Nanobody binding to a Verrucomicrobiota transcriptional regulator

Target, a transcriptional regulator from Verrucomicrobiota (possibly a single domain of it): MAHKIRLKKVTIVGERVLYDDLIDLLKRHHVSGWTAKNVIGEGSRGVHASDWEGSNTQIYTLVTEQIADAIMDEIAALYFENWSVVVYSQDVEVLRGNKYQAQ

Starting binder, a 118-residue nanobody (VHH): QVQLVESGGGLVQAGGSLRLSCAASGSVISKNPVGWYRQAPGKQRDFLAVILINGSPTYADSVKGRFTISRDNAKNTAYLQMNSLKVEDTAVYYCAAIPLGRGLSSYWGQGTQVTVSS

Modelled complex:
Amino acid sequence: MAHKIRLKKVTIVGERVLYDDLIDLLKRHHVSGWTAKNVIGEGSRGVHASDWEGSNTQIYTLVTEQIADAIMDEIAALYFENWSVVVYSQDVEVLRGNKYQAQ
Amino acid sequence: QVQLVESGGGLVQAGGSLRLSCAASGSVISKNPVGWYRQAPGKQRDFLAVILINGSPTYADSVKGRFTISRDNAKNTAYLQMNSLKVEDTAVYYCAAIPLGRGLSSYWGQGTQVTVSS
């Protein structure tokens, strides 16, 4: 029987210029890995900013609930006032989840 | 070669207080947000607090009301005042300066040990 572990998937969508900054944030929390892709979107700061900029990055990571909360708190503290960033989490079940739990 | 240096760690009894400092040469502390983190053996690194350039602080729920982050821009130094310490606060404490929006990695200190005995 496959061993399932409940984790959080944290997804960050932000301005592409923030890619390295957002990866550095994830590294500060010692996440086990991340997946990223370039995306195109509008509306994170308002229609005018999105029309003008064009490119976003989407980054996700699989973490424990404690780490997910910490990541979202830090993103809100650092980025919400002056940057176009959306962050959310989802409950997921993963196989081989032990490698995401740091212990 | 920017170096951050944490100090003020040590051994303290539960219920006690410590004040950690994070100093750097130059303007790294005064010109960037500064965060405090900790890591106990075998655990993932915890976010504790961050202070923005404008002085606005944010705290993790686990330390709200007990810890206070502050900064003295003239001394290029950040502080973490830790009150009502518990045994579970035992960890290595790190400060980081965070250059937002420039694509640069955070600047880290080496860490300072805090041990809370019961």
């Amino acid at each position: 029987m496959a061993h399932k572990i409940r984790l959080k998937k944290v997804t960050i969508v932000g301005e592409r210029v923030l890619y390295d900054d957002l990866i550095d944030l994830l590294k500060r929390h010692h996440v086990s890995g991340w997946t990223a892709k370039n995306v195109i979107g509008e509306g994170s700061r308002g229609v005018h900013a999105s029309d003008w900029e064009g490119s976003n990055t989407q980054i996700y990571t699989l973490v424990t609930e404690q780490i997910a909360d910490a990541i979202m708190d830090e993103i809100a503290a650092l980025y919400f006032e002056n940057w176009s960033v959306v962050v959310y989490s989802q409950d997921v079940e993963v196989l081989r989840g032990n490698k995401y739990q740091a212990q | 070669q920017v170096q951050l240096v944490e100090s003020g760690g040590g051994l303290v009894q539960a219920g006690g207080s410590l004040r950690l400092s994070c100093a750097a040469s130059g303007s790294v502390i005064s010109k960037n947000p500064v965060g405090w983190y900790r890591q106990a053996p075998g655990k993932q690194r915890d976010f504790l607090a961050v202070i923005l350039i404008n002085g606005s602080p944010t705290y993790a729920d686990s330390v709200k009301g007990r810890f206070t982050i502050s900064r003295d821009n003239a001394k290029n130094t950040a502080y973490l005042q830790m009150n009502s310490l518990k045994v579970e606060d035992t960890a290595v404490y790190y400060c980081a300066a965070i250059p937002l929006g420039r694509g640069l990695s955070s600047y880290w200190g080496q860490g300072t040990q805090v041990t809370v005995s019961s």

The site is mostly helical. One stretch of the target presents Asp20, Asp21, Asp24 and Arg28, and another presents Glu74, Ala77, Leu78 and Tyr79, with Glu81 and Trp83 in the following loop. The nanobody meets them with its CDRs and framework. Numbering is sequential along each chain. All structures and changes in binding here come from computation, with none measured. Each round tests one binder mutation against the reference, the best design so far.

Round 1. Arg102Tyr, in CDR3, is predicted to impair binding. Both residues only graze target Asp21, so direct contacts do not explain the loss. The positive charge of arginine may suit this acidic patch even at a distance.

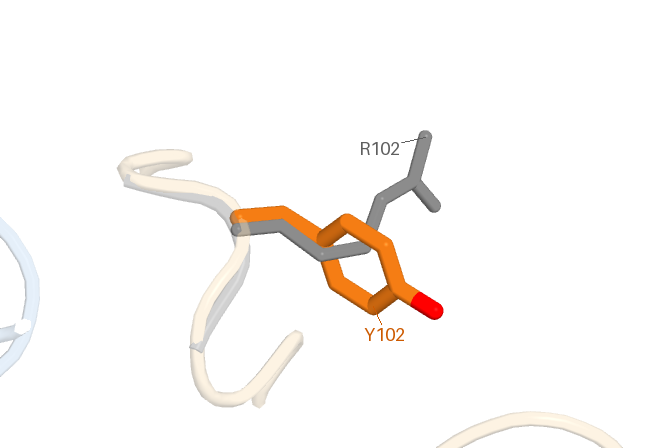
Arg102Tyr, with no target residue near enough to draw; close-ups show the old side chain in gray, the new in orange and target residues in blue. The close-ups each come from a single predicted structure, whose polar contacts are dashed; some don't hold up in repeat predictions, and the text doesn't count them.

Round 2. Leu100Tyr, in CDR3, leaves predicted binding about the same. Leucine packs against target Leu78 and Tyr79, whereas tyrosine lies against Asp21 and Trp83, and the backbone hydrogen bond from binder Gly103 moves from target Asp21 to Asp20. One set of contacts seems to offset the other, and Leu100 stays.

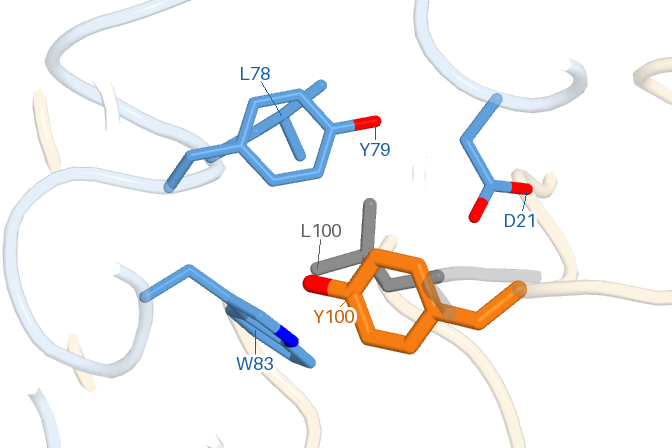
Leu100Tyr with target Asp21, Leu78, Tyr79 and Trp83.

Round 3. Val50Phe, in CDR2, underperforms in silico. Valine scarcely reaches target Ala77 and Leu78, while phenylalanine packs against both and against Glu74. The extra contact brings no benefit, perhaps because the ring crowds the helix or shields the Glu74 carboxylate from water.

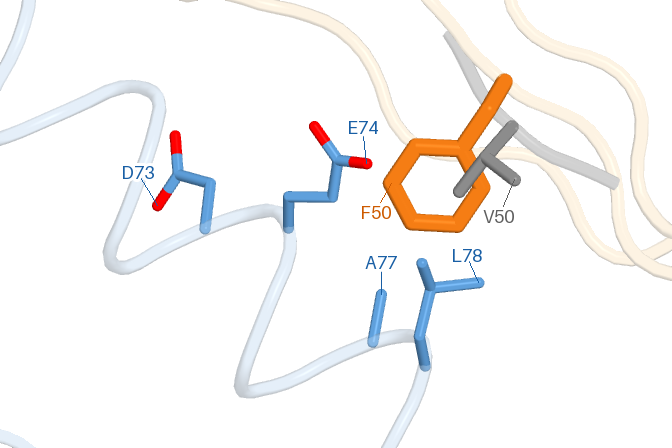
Val50Phe with target Asp73, Glu74, Ala77 and Leu78.

Round 4. Leu52Lys, in CDR2, is predicted to bind more tightly. Leucine rests on target Leu78, whereas the long, positively charged lysine forms a salt bridge with Glu81. Binder Val50 now packs against Leu78, so the design appears to gain a charge pair while keeping that hydrophobic residue covered. Lys52 enters the reference.

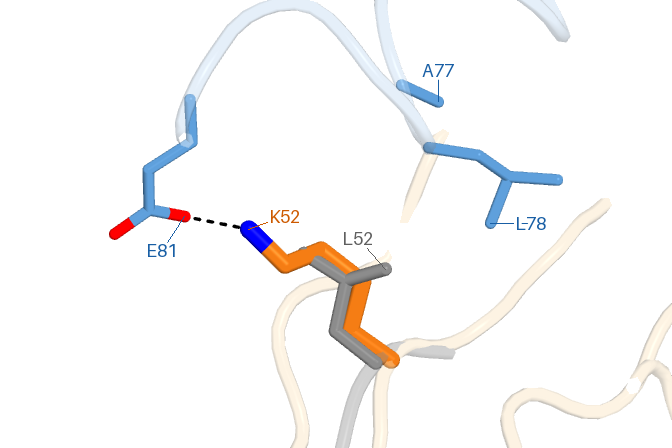
Leu52Lys with target Ala77, Leu78 and Glu81.

Round 5. Thr58Val, in CDR2, is inferior by the score. The two similarly sized side chains both pack against target Ala77, so the contacts offer no explanation. The threonine hydroxyl may suit the surrounding water or support the binder's own structure.

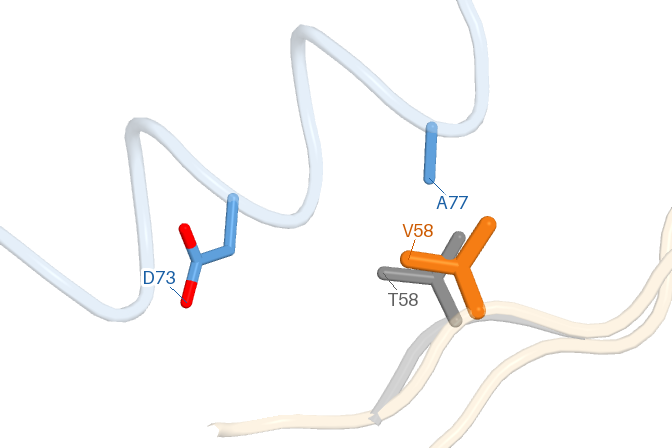
Thr58Val with target Asp73 and Ala77.

Round 6. Ile53Val, in CDR2, is superior by the score. Neither residue makes a lasting contact with the target. Any effect is presumably indirect, possibly through the shape of the loop next to Lys52. The reference now carries Leu52Lys/Ile53Val.

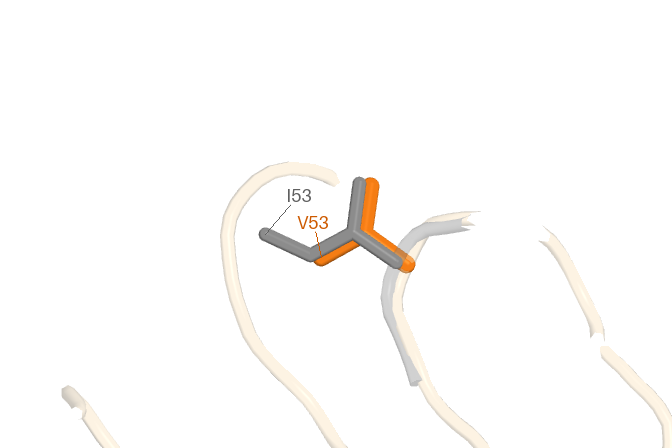
Ile53Val, with no target residue near enough to draw.

Round 7. Gly103His, in CDR3, is a poorer predicted binder. Glycine hydrogen-bonds through its backbone to target Asp21. Histidine instead packs against Val17 and bonds to Asp20, and the backbone bond that binder Arg102 makes to Asp21 in the reference also disappears. A side chain here probably disturbs the loop's close fit around Asp21.

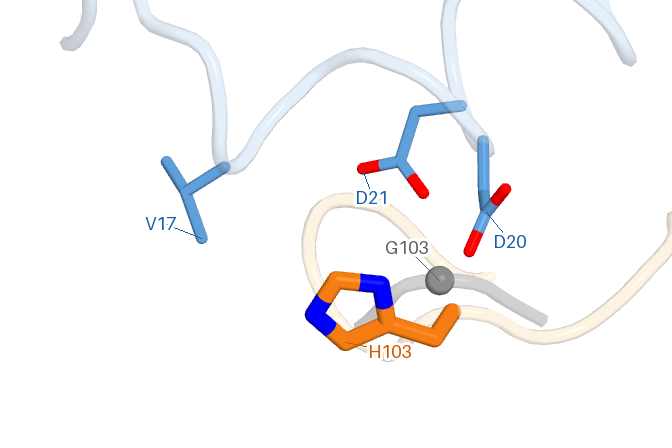
Gly103His with target Val17, Asp20 and Asp21.

Round 8. Ser106Gly, in CDR3, is predicted to bind far more weakly. Serine hydrogen-bonds to target Asp24 and Arg28, and its backbone also bonds to Asp24. With glycine, no reliable pose emerges. Losing the hydroxyl and adding flexibility could both loosen this part of the loop.

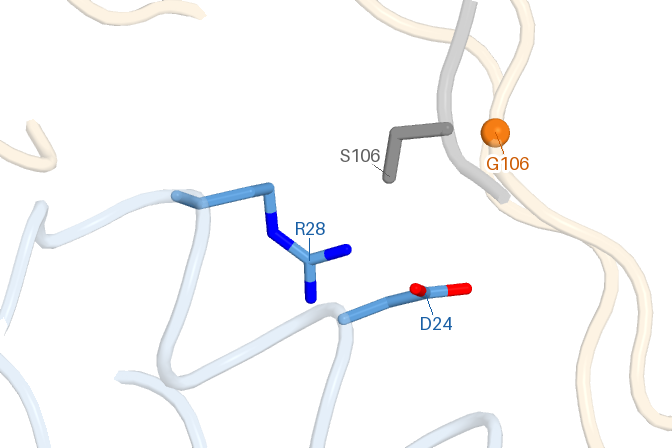
Ser106Gly with target Asp24 and Arg28.

Round 9. Gly103Met, in CDR3, is predicted to impair binding. Methionine only brushes target Val17, Asp20 and Asp21. The backbone bonds from binder positions 102 and 103 to Asp21 are lost, as is a hydrogen bond from binder Arg45 to target His30. Histidine and methionine differ chemically yet disrupt the same Asp21 bonds, suggesting a need for glycine's small size or backbone freedom.

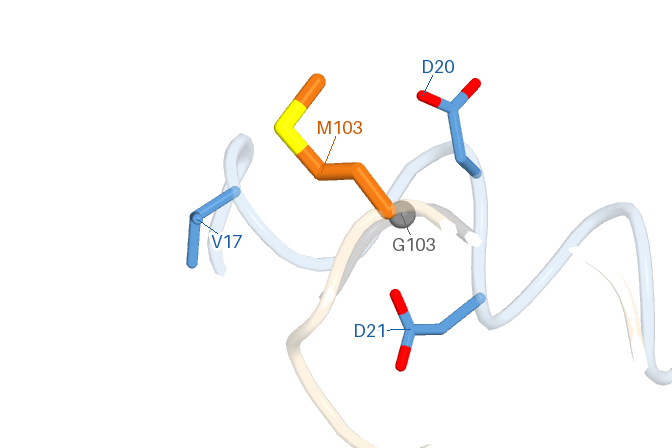
Gly103Met with target Val17, Asp20 and Asp21.

Round 10. Ser106Lys underperforms heavily in silico. Lysine could in principle pair with target Asp24, but the complex cannot be placed with confidence. It is probably too long for the space where serine links Asp24 and Arg28, and it may repel the arginine.

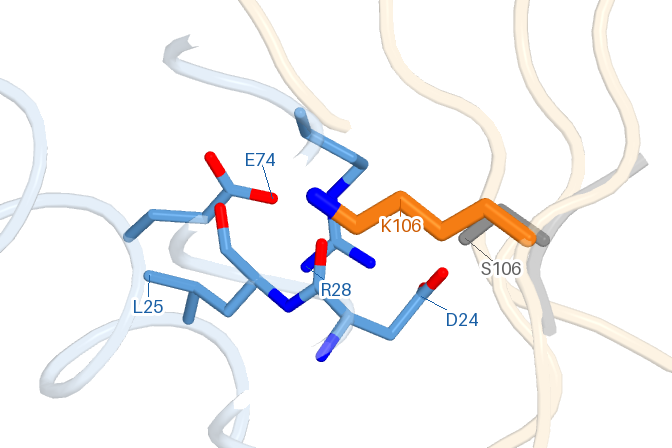
Ser106Lys laid onto the reference pose, with target Asp24, Leu25, Arg28 and Glu74.

Round 11. Ser106Leu is a much poorer predicted binder. The pose is again uncertain. Leucine adds hydrophobic bulk beside the charged target residues Asp24 and Arg28 and cannot replace the hydrogen bonds of the serine hydroxyl.

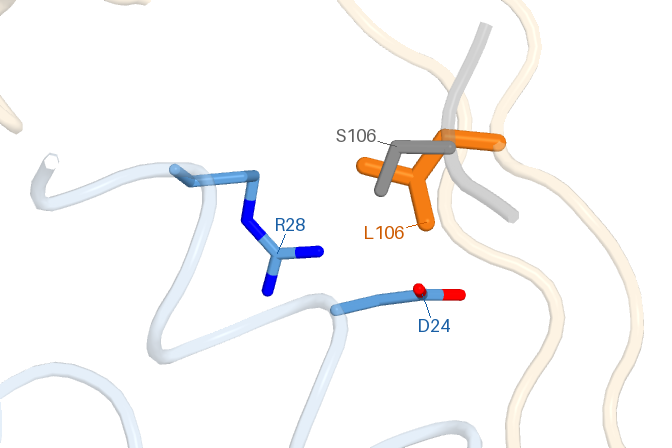
Ser106Leu with target Asp24 and Arg28.

Round 12. Ala96Gly, at the base of CDR3, is far inferior by the score. Neither residue steadily touches the target. Elsewhere, binder Tyr37 gains packing against target Glu74, and binder Arg45 loses its hydrogen bond to target His30. These shifts hardly explain so large a drop; the alanine may help hold CDR3 in shape.

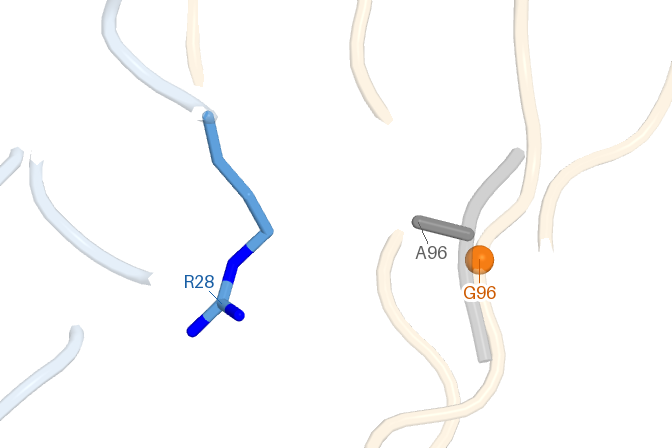
Ala96Gly with target Arg28.

Round 13. Lys52Phe, in CDR2, is predicted to bind far more weakly. The salt bridge to target Glu81 gives way to packing against Leu78. Binder Tyr37 and Phe47 gain packing along the target helix from Asp73 to Ala77, but binder Pro33 leaves Leu78, and binder Gln44 and Asp46 lose hydrogen bonds to target Thr64 and Gln66. Lysine now leads both hydrophobic residues tried here, which points to the value of the charge pair.

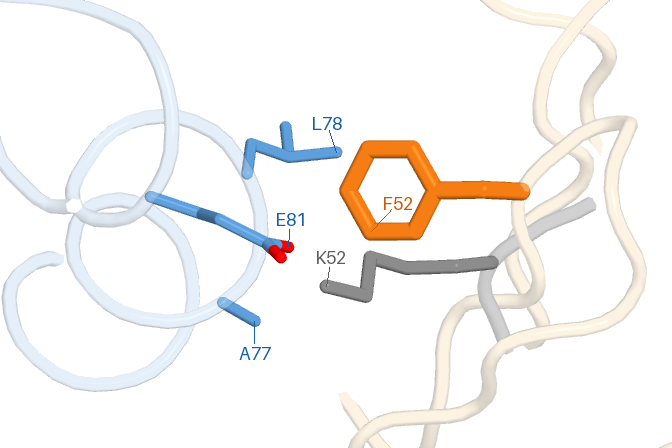
Lys52Phe with target Ala77, Leu78 and Glu81.

Round 14. Ile98Gln, in CDR3, is predicted to impair binding severely. Isoleucine packs against target Arg28 and Leu78, between the two helical stretches, while the glutamine variant has no dependable pose. A flexible polar side chain is likely a poor substitute for this branched hydrophobic filling.

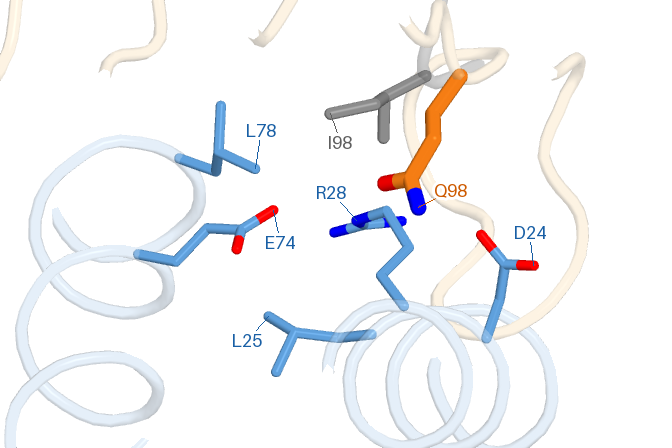
Ile98Gln laid onto the reference pose, with target Asp24, Leu25, Arg28, Glu74 and Leu78.

Round 15. Ser106Asn underperforms by a wide margin in silico. Asparagine can form hydrogen bonds, yet it too gives no trustworthy pose. Taken with glycine, lysine and leucine, this suggests that target Asp24 and Arg28 call for serine's particular reach and geometry, beyond polarity or smallness alone.

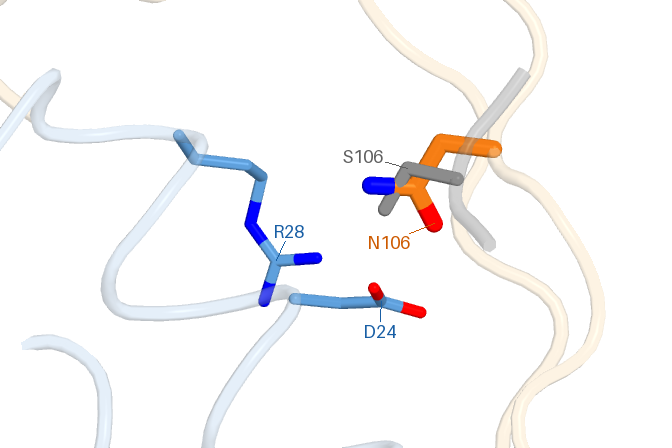
Ser106Asn with target Asp24 and Arg28.

Round 16. Ile98Arg is a far poorer predicted binder. The packing against target Arg28 and Leu78 is gone, and the nanobody adopts a different pose. There the arginine forms a salt bridge with target Glu15, hydrogen-bonds to Asn82 and packs against Trp83, but lies near the like charge of target Arg45. As with glutamine, the original site seems to accommodate a polar replacement poorly.

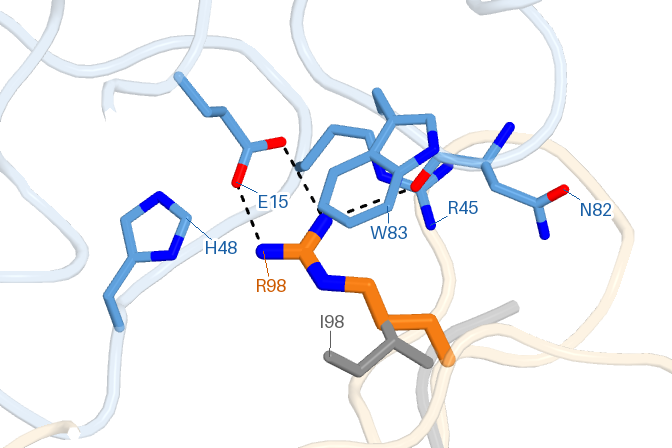
Ile98Arg with the old binder laid onto the new pose, showing target Glu15, Arg45, His48, Asn82 and Trp83.

The best design overall is Leu52Lys/Ile53Val. It is far superior to the start by the score, and its predicted interface is of moderate confidence.

Final sequence: QVQLVESGGGLVQAGGSLRLSCAASGSVISKNPVGWYRQAPGKQRDFLAVIKVNGSPTYADSVKGRFTISRDNAKNTAYLQMNSLKVEDTAVYYCAAIPLGRGLSSYWGQGTQVTVSS

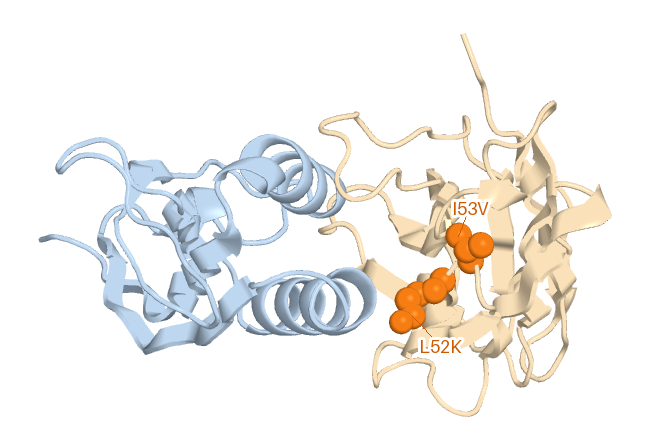
The final complex, with the target in pale blue, the binder in pale orange and the side chains that differ from the start as orange spheres.

The predictions favor a binder that pairs with this target's charges and covers its Leu78. In CDR3, they favor serine at 106 to link target Asp24 and Arg28, a hydrophobic isoleucine at 98 against Arg28 and Leu78, and glycine at 103 so that the backbone of residues 101 to 103 can bond to Asp21. Position 100 accepts leucine or tyrosine. In CDR2, they favor lysine at 52 for target Glu81, a compact valine at 50 and threonine at 58. Binder Val53, Ala96 and Arg102 are also preferred over the alternatives tried, for reasons the contacts leave unclear. Binder Pro33, Tyr37, Gln44 to Phe47 and Trp108 complete the modelled interface but are untested.

The predictions argue against replacing Ser106 or Ala96, putting polar or charged residues at 98, adding bulk at 103, and placing aromatic rings at 50, 52 or 102.